The target was the divalent-cation tolerance protein CutA from Thermus thermophilus.

Target sequence: MEEVVLITVPSEEVARTIAKALVEERLAACVNIVPGLTSIYRWQGEVVEDQELLLLVKTTTHAFPKLKERVKALHPYTVPEIVALPIAEGNREYLDWLRENTG

Starting antibody Fv, with VH and VL each numbered sequentially: VH: QVQLQQSGPRLVRPSQTLSLTCAISGDSVINRDYLWSWIRQSPSRGLEWLGRTYYVSEWKNYYAVSVKSRITVNPDTSRNQFTLQLNSVTPEDTALYYCARETAFPKPTYAFDYWGQGTLVTVSS VL: QSALTQPASVSGSPGQSITISCTGTSSNIGLVDFVSWYQQHPDKAPKVLLYDVSKRPSGVSSRFSGSKSGNTASLTISGLQAEDQADYHCSSYDIDKKDVFGGGTKLTVL

Backbone model:
């Protein structure tokens, strides 16, 4: 039910824009912005390296479809990384707060 | 070498549909690494991006807000081309129209690296 | 009217360096480093000079360089040559409009 969604973004400004929108619209209870991400990937037959940021988005399975579409609308990438991981266990009071502030 | 060759009428009457075609050689319209865009240029507005089509597991389109209600950009994989349709044109749509390839997958650079030759379209009675 | 502001014209003499500014907002130039520059000679299609603020495609002279600070991107042309006389356009990703251009700058080489 509760999920952490991983989203990679190209700049702090994009990170803040997405994070604020998701929280304001109750699509996520909280978003952590983690700077200092180095991304290594294949592009046009070559291995490239970029500097990015990681968003750790705390949300629910129910909110994820709308969250995904909202992120796609705000994200400058053609195919943004949006990957949900289920929260197997957690501090009950924190997870209660998460659900109360999502939806 | 990638080349974009444009074709279509140069005179269109008000309220009609402007239709242009961009034929691609040296690349494929379904190539997942690129977006296929239409851009126009006029003295009053300069360069103006109109919209794009691209393929990522399915065909997708994105249109500029200013023309969103009137525009369609369609790929044609069998002819390796893409088209612009702009409905209900007015004299304000008079411009030099370009097609262009945009470098964008998976991380867009928002750069138009190959352009068609341009087609001056006049909207007039 | 253009989303990005460029000077209407600039001029320089052969061998000089000139800089063309492109000013936007926090929704475009200030948002990400997805800024490109194009050179357009009369009656020709634009040709990309720079992308990602400062990266040059293969075949573009190192005399062309780019930078960005806050909401303003800059194109610098060093060692100005007669063939540099052209129109120059900037472009950027914009969160709302997606692709936006400046109004263009006419460079005259004296």
């Amino acid at each position: 039910m509760e999920e952490v969604v991983l989203i990679t973004v190209p700049s702090e400004e994009v990170a803040r824009t997405i994070a604020k929108a998701l929280v304001e619209e109750r699509l996520a209870a909280c978003v952590n912005i983690v700077p200092g991400l180095t991304s290594i990937y294949r592009w046009q037959g070559e291995v490239v390296e970029d500097q990015e940021l990681l968003l750790l988005v705390k949300t629910t399975t129910h909110a994820f479809p709308k969250l995904k579409e909202r992120v796609k609308a705000l994200h400058p990438y053609t195919v943004p990384e949006i990957v949900a991981l289920p929260i197997a266990e957690g501090n009950r009071e924190y997870l209660d707060w998460l659900r109360e502030n999502t939806g | 070498q990638v080349q974009l060759q444009q074709s279509g009428p140069r005179l269109v009457r008000p309220s009609q549909t402007l239709s242009l075609t961009c034929a691609i050689s040296g690349d494929s319209v379904i190539n997942r690494d690129y977006l296929w865009s239409w851009i126009r240029q006029s003295p009053s507005r300069g360069l103006e991006w109109l919209g794009r089509t691209y393929y990522v597991s399915e065909w997708k389109n994105y249109y500029a807000v200013s023309v969103k209600s009137r525009i369609t950009v369609n790929p044609d994989t069998s002819r390796n081309q893409f088209t612009l349709q702009l409905n209900s044109v007015t004299p304000e749509d008079t411009a030099l129209y370009y097609c262009a390839r945009e470098t964008a997958f998976p991380k867009p650079t928002y750069a138009f690296d190959y352009w068609g030759q341009g087609t001056l379209v006049t909207v007039s009675s | 009217q253009s989303a990005l502001t460029q000077p209407a014209s600039v001029s320089g003499s052969p061998g000089q360096s000139i800089t063309i500014s492109c000013t936007g907002t926090s929704s475009n130039i200030g948002l990400v480093d997805f800024v490109s520059w194009y050179q357009q000679h009369p009656d020709k299609a634009p040709k990309v000079l720079l992308y990602d603020v400062s990266k040059r495609p293969s075949g573009v002279s190192s005399r062309f360089s780019g930078s960005k600070s806050g909401n303003t991107a800059s194109l610098t042309i060093s060692g100005l040559q007669a063939e540099d006389q052209a129109d120059y356009h900037c472009s950027s990703y914009d969160i709302d409009k997606k692709d936006v251009f400046g109004g263009g700058t006419k460079l005259t080489v004296l």

All structures and effects of edits were inferred from computational predictions, not measured.

## Mutant 1: VH 108

VH proline 108, which rested against the target's Tyr77, was changed to tyrosine. Carrying this edit, the binder formed a predicted interaction that roughly matched that of the starting design, which remained the running best. The tyrosine hydrogen-bonded to target Asp50, but this gain may have been offset by lost packing on target Tyr77 and Tyr41.

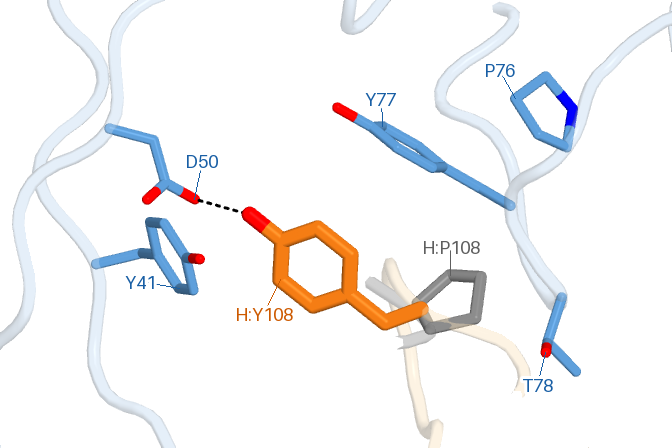
VH proline 108 to tyrosine, with the old side chain gray, the new one orange, and target Tyr41, Asp50, Pro76, Tyr77 and Thr78 blue. Each close-up shows one of several predicted models, with close polar atoms joined by dashes; some don't hold up in repeat predictions, and the text doesn't count them.

## Mutant 2: VH 106 and VL 32

VH proline 106, which lay against target Tyr41 and Trp43, was changed to leucine, and VL valine 32, against target Pro10, to glutamate. In this variant, the binder's predicted hold was far weaker. The complex could not be modelled reliably, leaving the new contacts unknown. Either losing proline's rigidity or placing a charge beside a nonpolar ring could have been responsible.

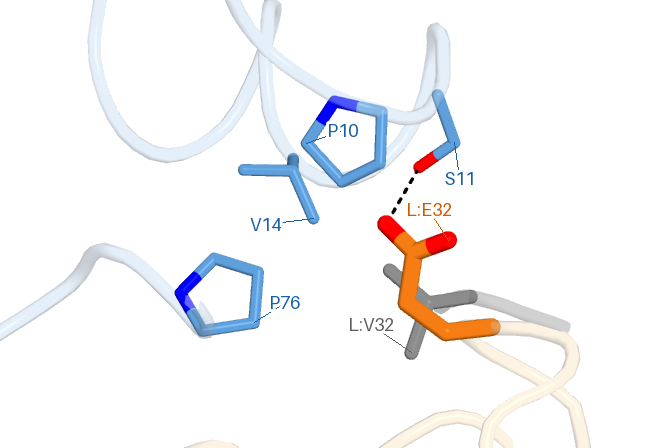
VL valine 32 to glutamate, with target Pro10, Ser11, Val14 and Pro76.

## Mutant 3: VL 98

VL lysine 98, which only grazed target Ala73, was changed to glycine. Predicted affinity was similar to that of the running best. Glycine made no lasting contact, suggesting that the lysine side chain had contributed little.

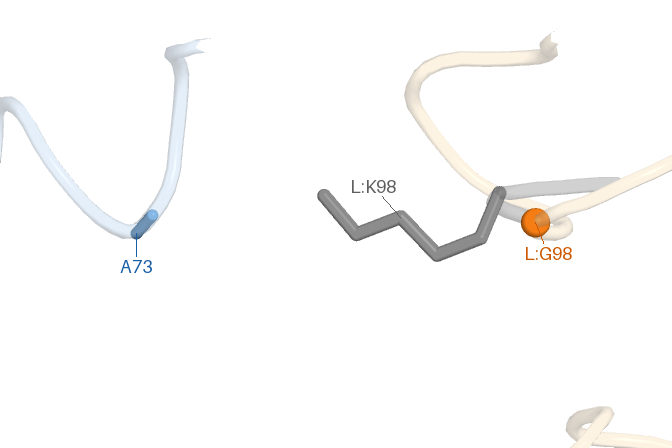
VL lysine 98 to glycine, with target Ala73.

## Mutant 4: VH 104 and VL 31

VH alanine 104 was changed to leucine and VL leucine 31 to tyrosine. Their backbones had hydrogen-bonded to target Thr78 and Ser11, respectively, and VL Leu31 also touched target Glu13 and Val14. Were these edits adopted, the target was expected to be held about equally tightly.

The new leucine traded the backbone bond for packing on target Thr78 and Val79. The tyrosine kept its predecessor's contacts and also reached target Thr17 and the Leu74 backbone. Losses elsewhere, including the bond from VH Tyr34 to target Gln44, may have cancelled these gains.

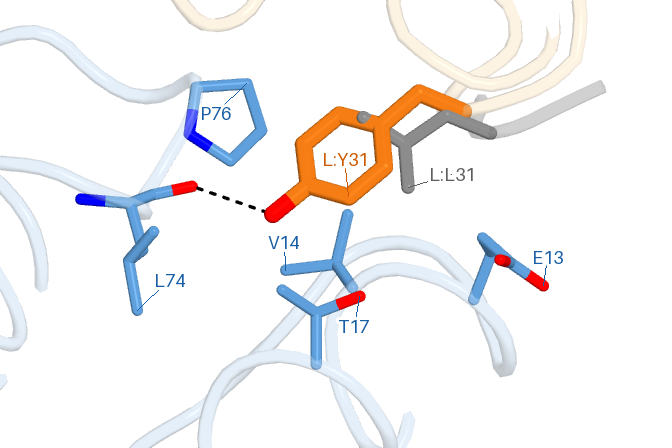
VL leucine 31 to tyrosine, with target Glu13, Val14, Thr17 and Leu74.

## Mutant 5: VL 31 and 93

VL leucine 31, beside target Ser11, Glu13 and Val14, was changed to phenylalanine, and VL tyrosine 93, against target Pro76, to leucine. Carrying both, the binder roughly matched the running best in predicted strength. Phenylalanine preserved the old contacts, whereas leucine scarcely reached Pro76. New hydrogen bonds from VL Lys97 to the target backbone perhaps compensated.

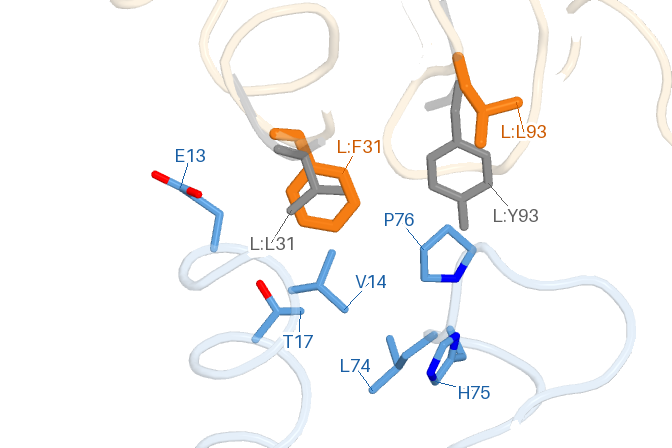
VL leucine 31 to phenylalanine and tyrosine 93 to leucine, with target Glu13, Val14 and Pro76.

## Mutant 6: VH 60 and 110

VH lysine 60, near the like-charged target Lys72, was changed to tyrosine, and VH tyrosine 110, hydrogen-bonded to the backbone of target Pro76, to phenylalanine. In this variant, the modelled hold was weaker. Neither new ring kept steady contact. Phenylalanine lacks tyrosine's hydroxyl, and losing its bond plausibly outweighed any relief of repulsion, although the edits were not tested separately.

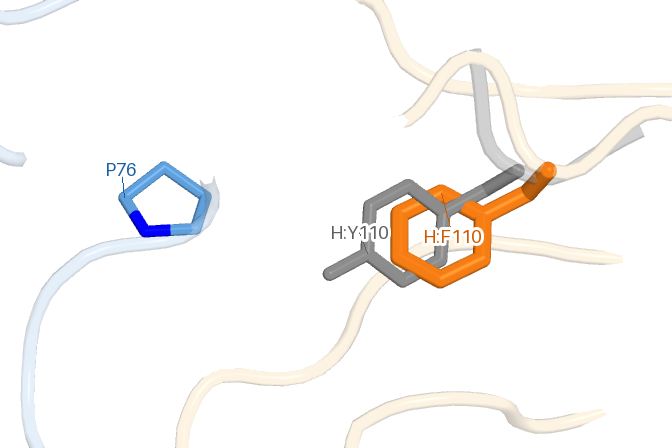
VH tyrosine 110 to phenylalanine, with target Pro76.

## Mutant 7: VH 107 and 110

VH lysine 107, which touched target Tyr77 and formed a salt bridge with target Asp50, was changed to asparagine. VH tyrosine 110, bonded to target Pro76, was changed to leucine. Predicted affinity was lower than that of the running best. Asparagine still touched Tyr77 and hydrogen-bonded to target Tyr41 and Asp50, while leucine lost contact. The missing charge pair, the missing hydroxyl or both probably mattered.

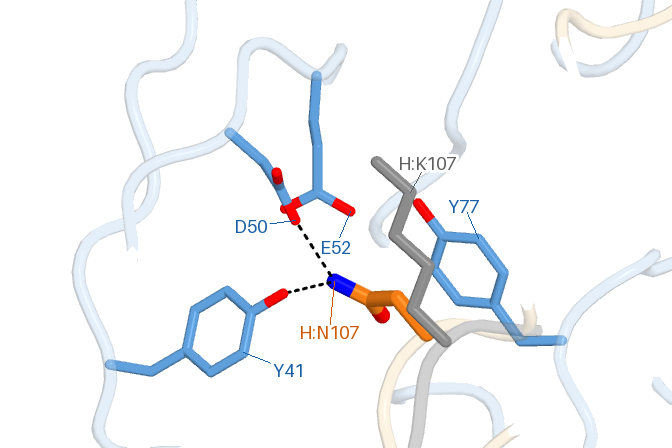
VH lysine 107 to asparagine, with target Tyr41, Asp50, Glu52 and Tyr77.

## Mutant 8: VH 35 and VL 98

VH leucine 35, against target Thr78, was changed to isoleucine, and VL lysine 98, brushing target Ala73, to glycine. With this pair adopted, the target was expected to be held more weakly. Isoleucine only skimmed Thr78, and glycine had no stable partner. Because the glycine edit alone had been neutral, isoleucine was the likelier cause, perhaps because branching nearer the backbone fitted less well.

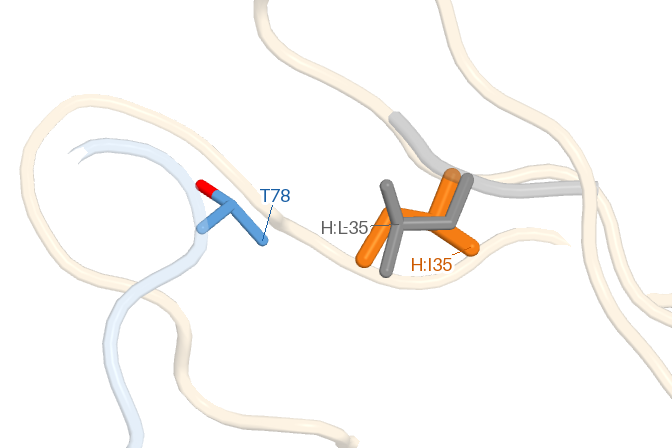
VH leucine 35 to isoleucine, with target Thr78.

## Mutant 9: VH 35 and 106

VH leucine 35, against target Thr78, was changed to serine, and VH proline 106, against target Tyr41 and Trp43, to tryptophan. Carrying these edits, the binder formed a weaker predicted interaction than the running best. Serine lost contact, while tryptophan kept proline's partners and added target Val79. VH Tyr110 also lost its bond to target Pro76, suggesting that the pair had shifted the CDR-H3 loop.

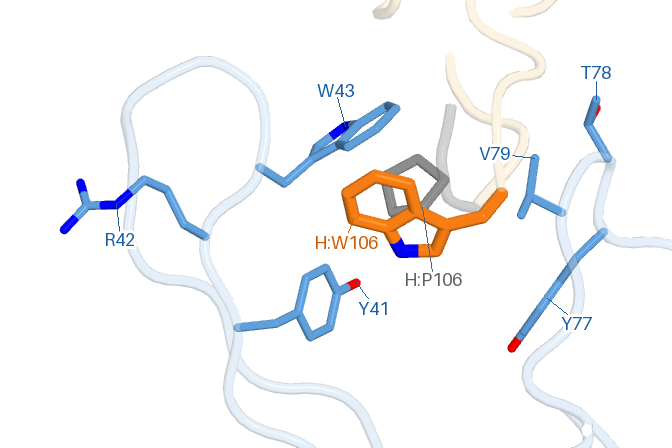
VH proline 106 to tryptophan, with target Tyr41, Trp43 and Val79.

## Mutant 10: VH 32

VH arginine 32, which had no persistent target contact, was changed to serine. In this variant, the computed hold was essentially unchanged. Serine made none either, so the position probably mattered little. The starting design was still the running best.

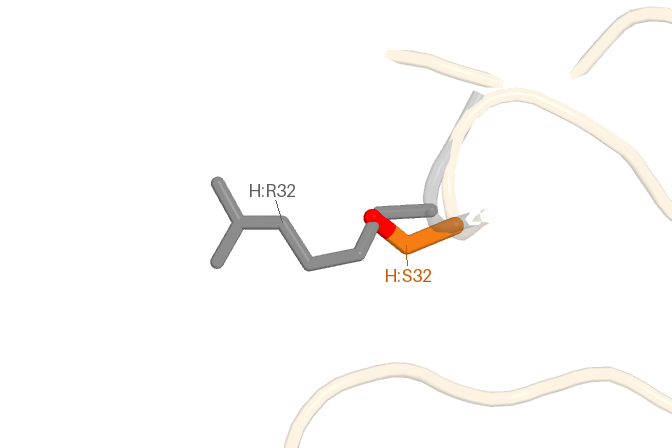
VH arginine 32 to serine, with no target residue near enough to draw.

## Mutant 11: VL 98

VL lysine 98, at the edge of target Ala73, was changed to isoleucine. Predicted affinity was higher, and this mutant became the running best. Isoleucine did not steadily engage the target, but neighbouring VL Lys97 now touched Ala73 and bonded to the backbone of target Lys72 and His75. Since glycine had removed the same charge without benefit, isoleucine may have helped by shaping the loop.

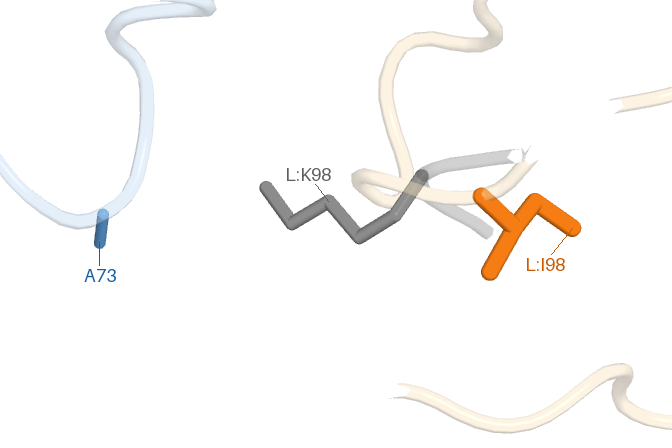
VL lysine 98 to isoleucine, with target Ala73.

## Mutant 12: VL 93 and 95

VL tyrosine 93, against target Pro76, was changed to tryptophan, and VL isoleucine 95, now just brushing target Thr17, to threonine. Were both adopted, the target was predicted to be held more weakly. Tryptophan stayed on Pro76 and threonine had no regular contact, small differences that did not clearly explain the decline.

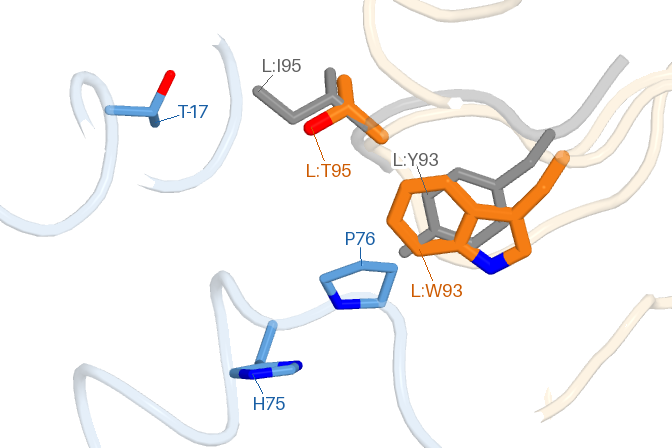
VL tyrosine 93 to tryptophan and isoleucine 95 to threonine, with target Thr17, His75 and Pro76.

## Mutant 13: VH 56 and 103

VH valine 56, against target Val79, was changed to isoleucine, as was VH threonine 103, which lacked a steady partner. Carrying both, the binder formed a stronger predicted interaction and became the running best.

VH Ile56 covered target Thr78 as well as Val79, and VH Ile103 met target Trp43. VH Lys107 gained packing on target Tyr41, a backbone hydrogen bond to Trp43 and a restored salt bridge with target Asp50. The added nonpolar surface probably seated the binder better, though neither edit could be credited alone.

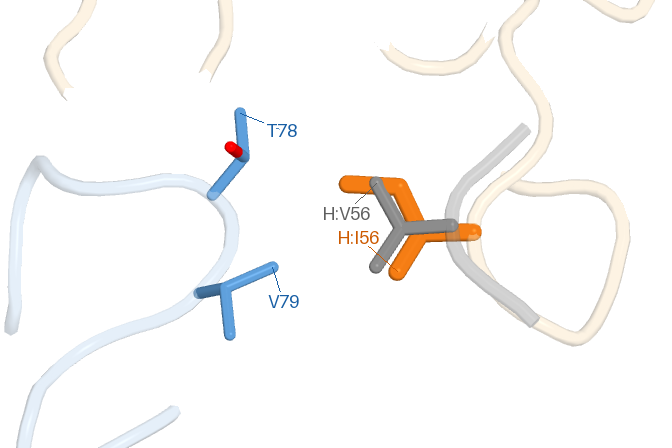
VH valine 56 to isoleucine, with target Thr78 and Val79.

## Mutant 14: VH 102 and VL 99

VH glutamate 102 was changed to methionine and VL aspartate 99 to leucine. Neither had consistently touched the target. In this variant, the predicted hold was stronger, and both edits joined the running best.

The new residues also lacked steady contact, and VL Lys97 lost its recent contacts, so the interface did not explain the gain. Replacing acidic side chains with nonpolar ones may have improved packing within the antibody.

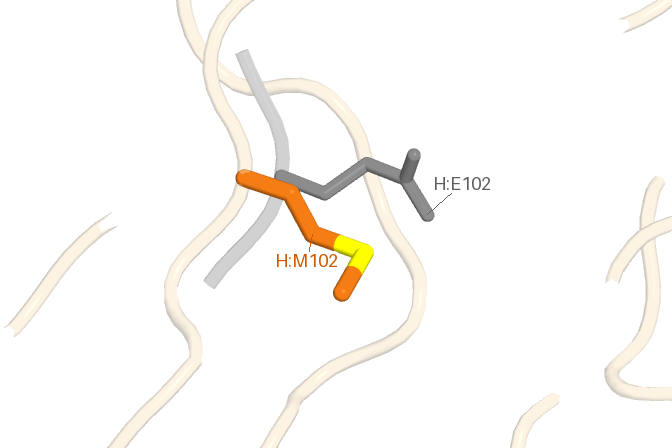
VH glutamate 102 to methionine, with no target residue near enough to draw.

## Mutant 15: VH 56 and 103

VH isoleucine 56, now against target Val79, was returned to valine, and VH isoleucine 103, against target Trp43 and Gln44, to threonine. Predicted affinity was far lower than that of the running best. Valine kept Val79, but threonine kept only Trp43, and VH Lys107 lost its contacts with target Tyr41 and Trp43. This supported the idea that the isoleucine pair helped position CDR-H3.

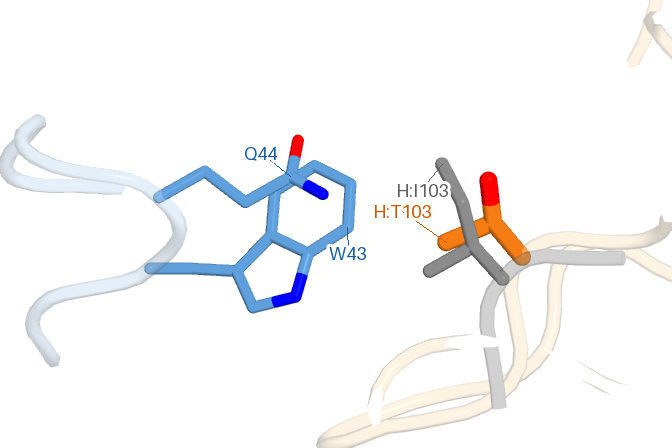
VH isoleucine 103 to threonine, with target Trp43 and Gln44.

## Mutant 16: VH 103 and VL 34

VH isoleucine 103, against target Trp43 and Gln44, was changed to glutamine, and VL phenylalanine 34, against target Pro76 and Tyr77, to isoleucine. With these adopted, the target was expected to be held far more weakly. Glutamine retained only Trp43, and the new isoleucine hardly reached Pro76. A polar replacement and a lost aromatic ring could each have weakened nonpolar packing.

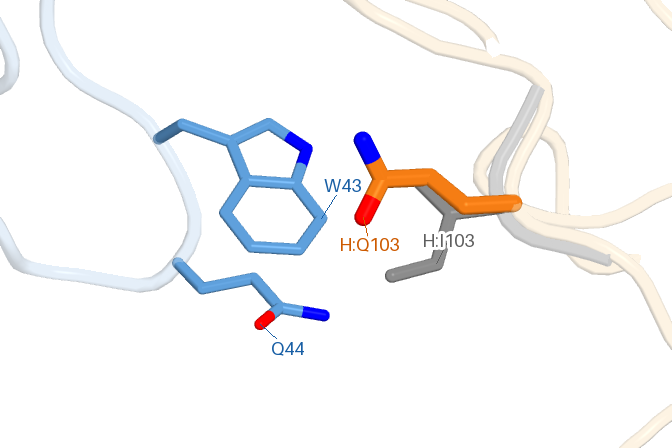
VH isoleucine 103 to glutamine, with target Trp43 and Gln44.

## Mutant 17: VH 106 and 107

VH proline 106, against target Tyr41 and Trp43, was changed to valine. VH lysine 107, which engaged target Tyr41, Trp43, Asp50 and Tyr77, was changed to tryptophan. Carrying both, the binder formed a far weaker predicted interaction than the running best. Valine made only glancing contacts. Tryptophan kept Tyr41 and Tyr77 and hydrogen-bonded to target Glu52, which apparently could not replace the salt bridge and proline's fit.

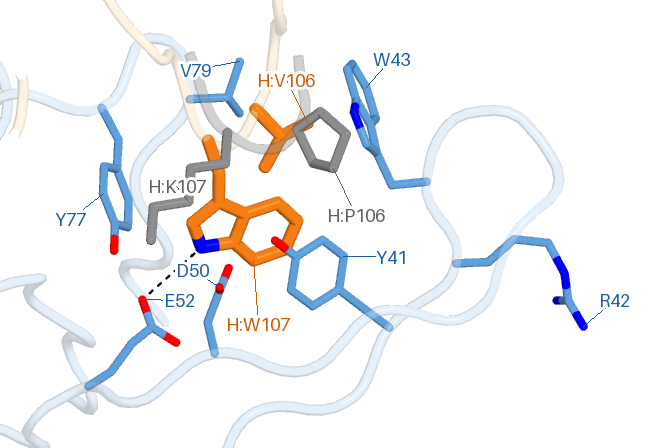
VH proline 106 to valine and lysine 107 to tryptophan, with target Tyr41, Trp43, Asp50, Glu52 and Tyr77.

## What the predictions favored

The overall best was mutant 14, predicted to bind far better than the starting design. It carried VH Ile56, Met102 and Ile103, together with VL Ile98 and Leu99.

Final sequence: VH: QVQLQQSGPRLVRPSQTLSLTCAISGDSVINRDYLWSWIRQSPSRGLEWLGRTYYISEWKNYYAVSVKSRITVNPDTSRNQFTLQLNSVTPEDTALYYCARMIAFPKPTYAFDYWGQGTLVTVSS VL: QSALTQPASVSGSPGQSITISCTGTSSNIGLVDFVSWYQQHPDKAPKVLLYDVSKRPSGVSSRFSGSKSGNTASLTISGLQAEDQADYHCSSYDIDKILVFGGGTKLTVL

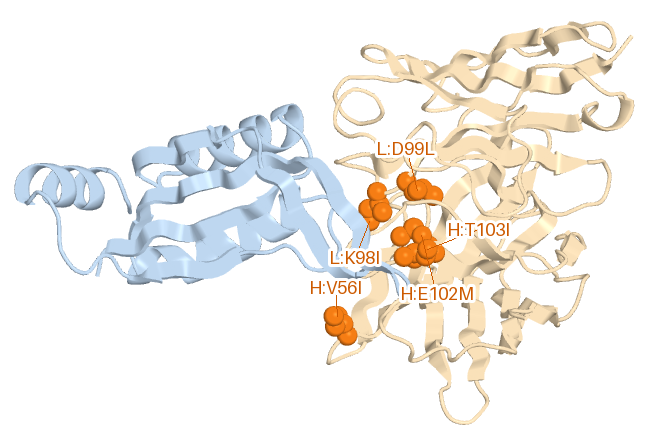
The final complex, with the target pale blue, the binder pale orange and side chains that differ from the start as orange spheres.

The predictions favored an interface led by CDR-H3, with nonpolar side chains against the target's rings: VH Ile103 on Trp43, VH Pro106 on Tyr41 and Trp43, and, from CDR-L1, VL Phe34 on Pro76 and Tyr77. VH Ile56 and Phe105 covered target Val79. The preferred polar anchors were a positive charge at VH 107 for target Asp50 and a tyrosine hydroxyl at VH 110 for the target's Pro76 backbone. Away from direct contact, sizeable nonpolar residues were favored at VH 102, VL 98 and VL 99, while VL 31 and VH 108 tolerated aromatic replacements.

The predictions argued against replacing VH Leu35, Pro106, Lys107 or Tyr110, making VH 103 polar, shrinking VL Phe34 or putting an acidic residue at VL 32. These cautions came from paired edits, so each position's share remained uncertain.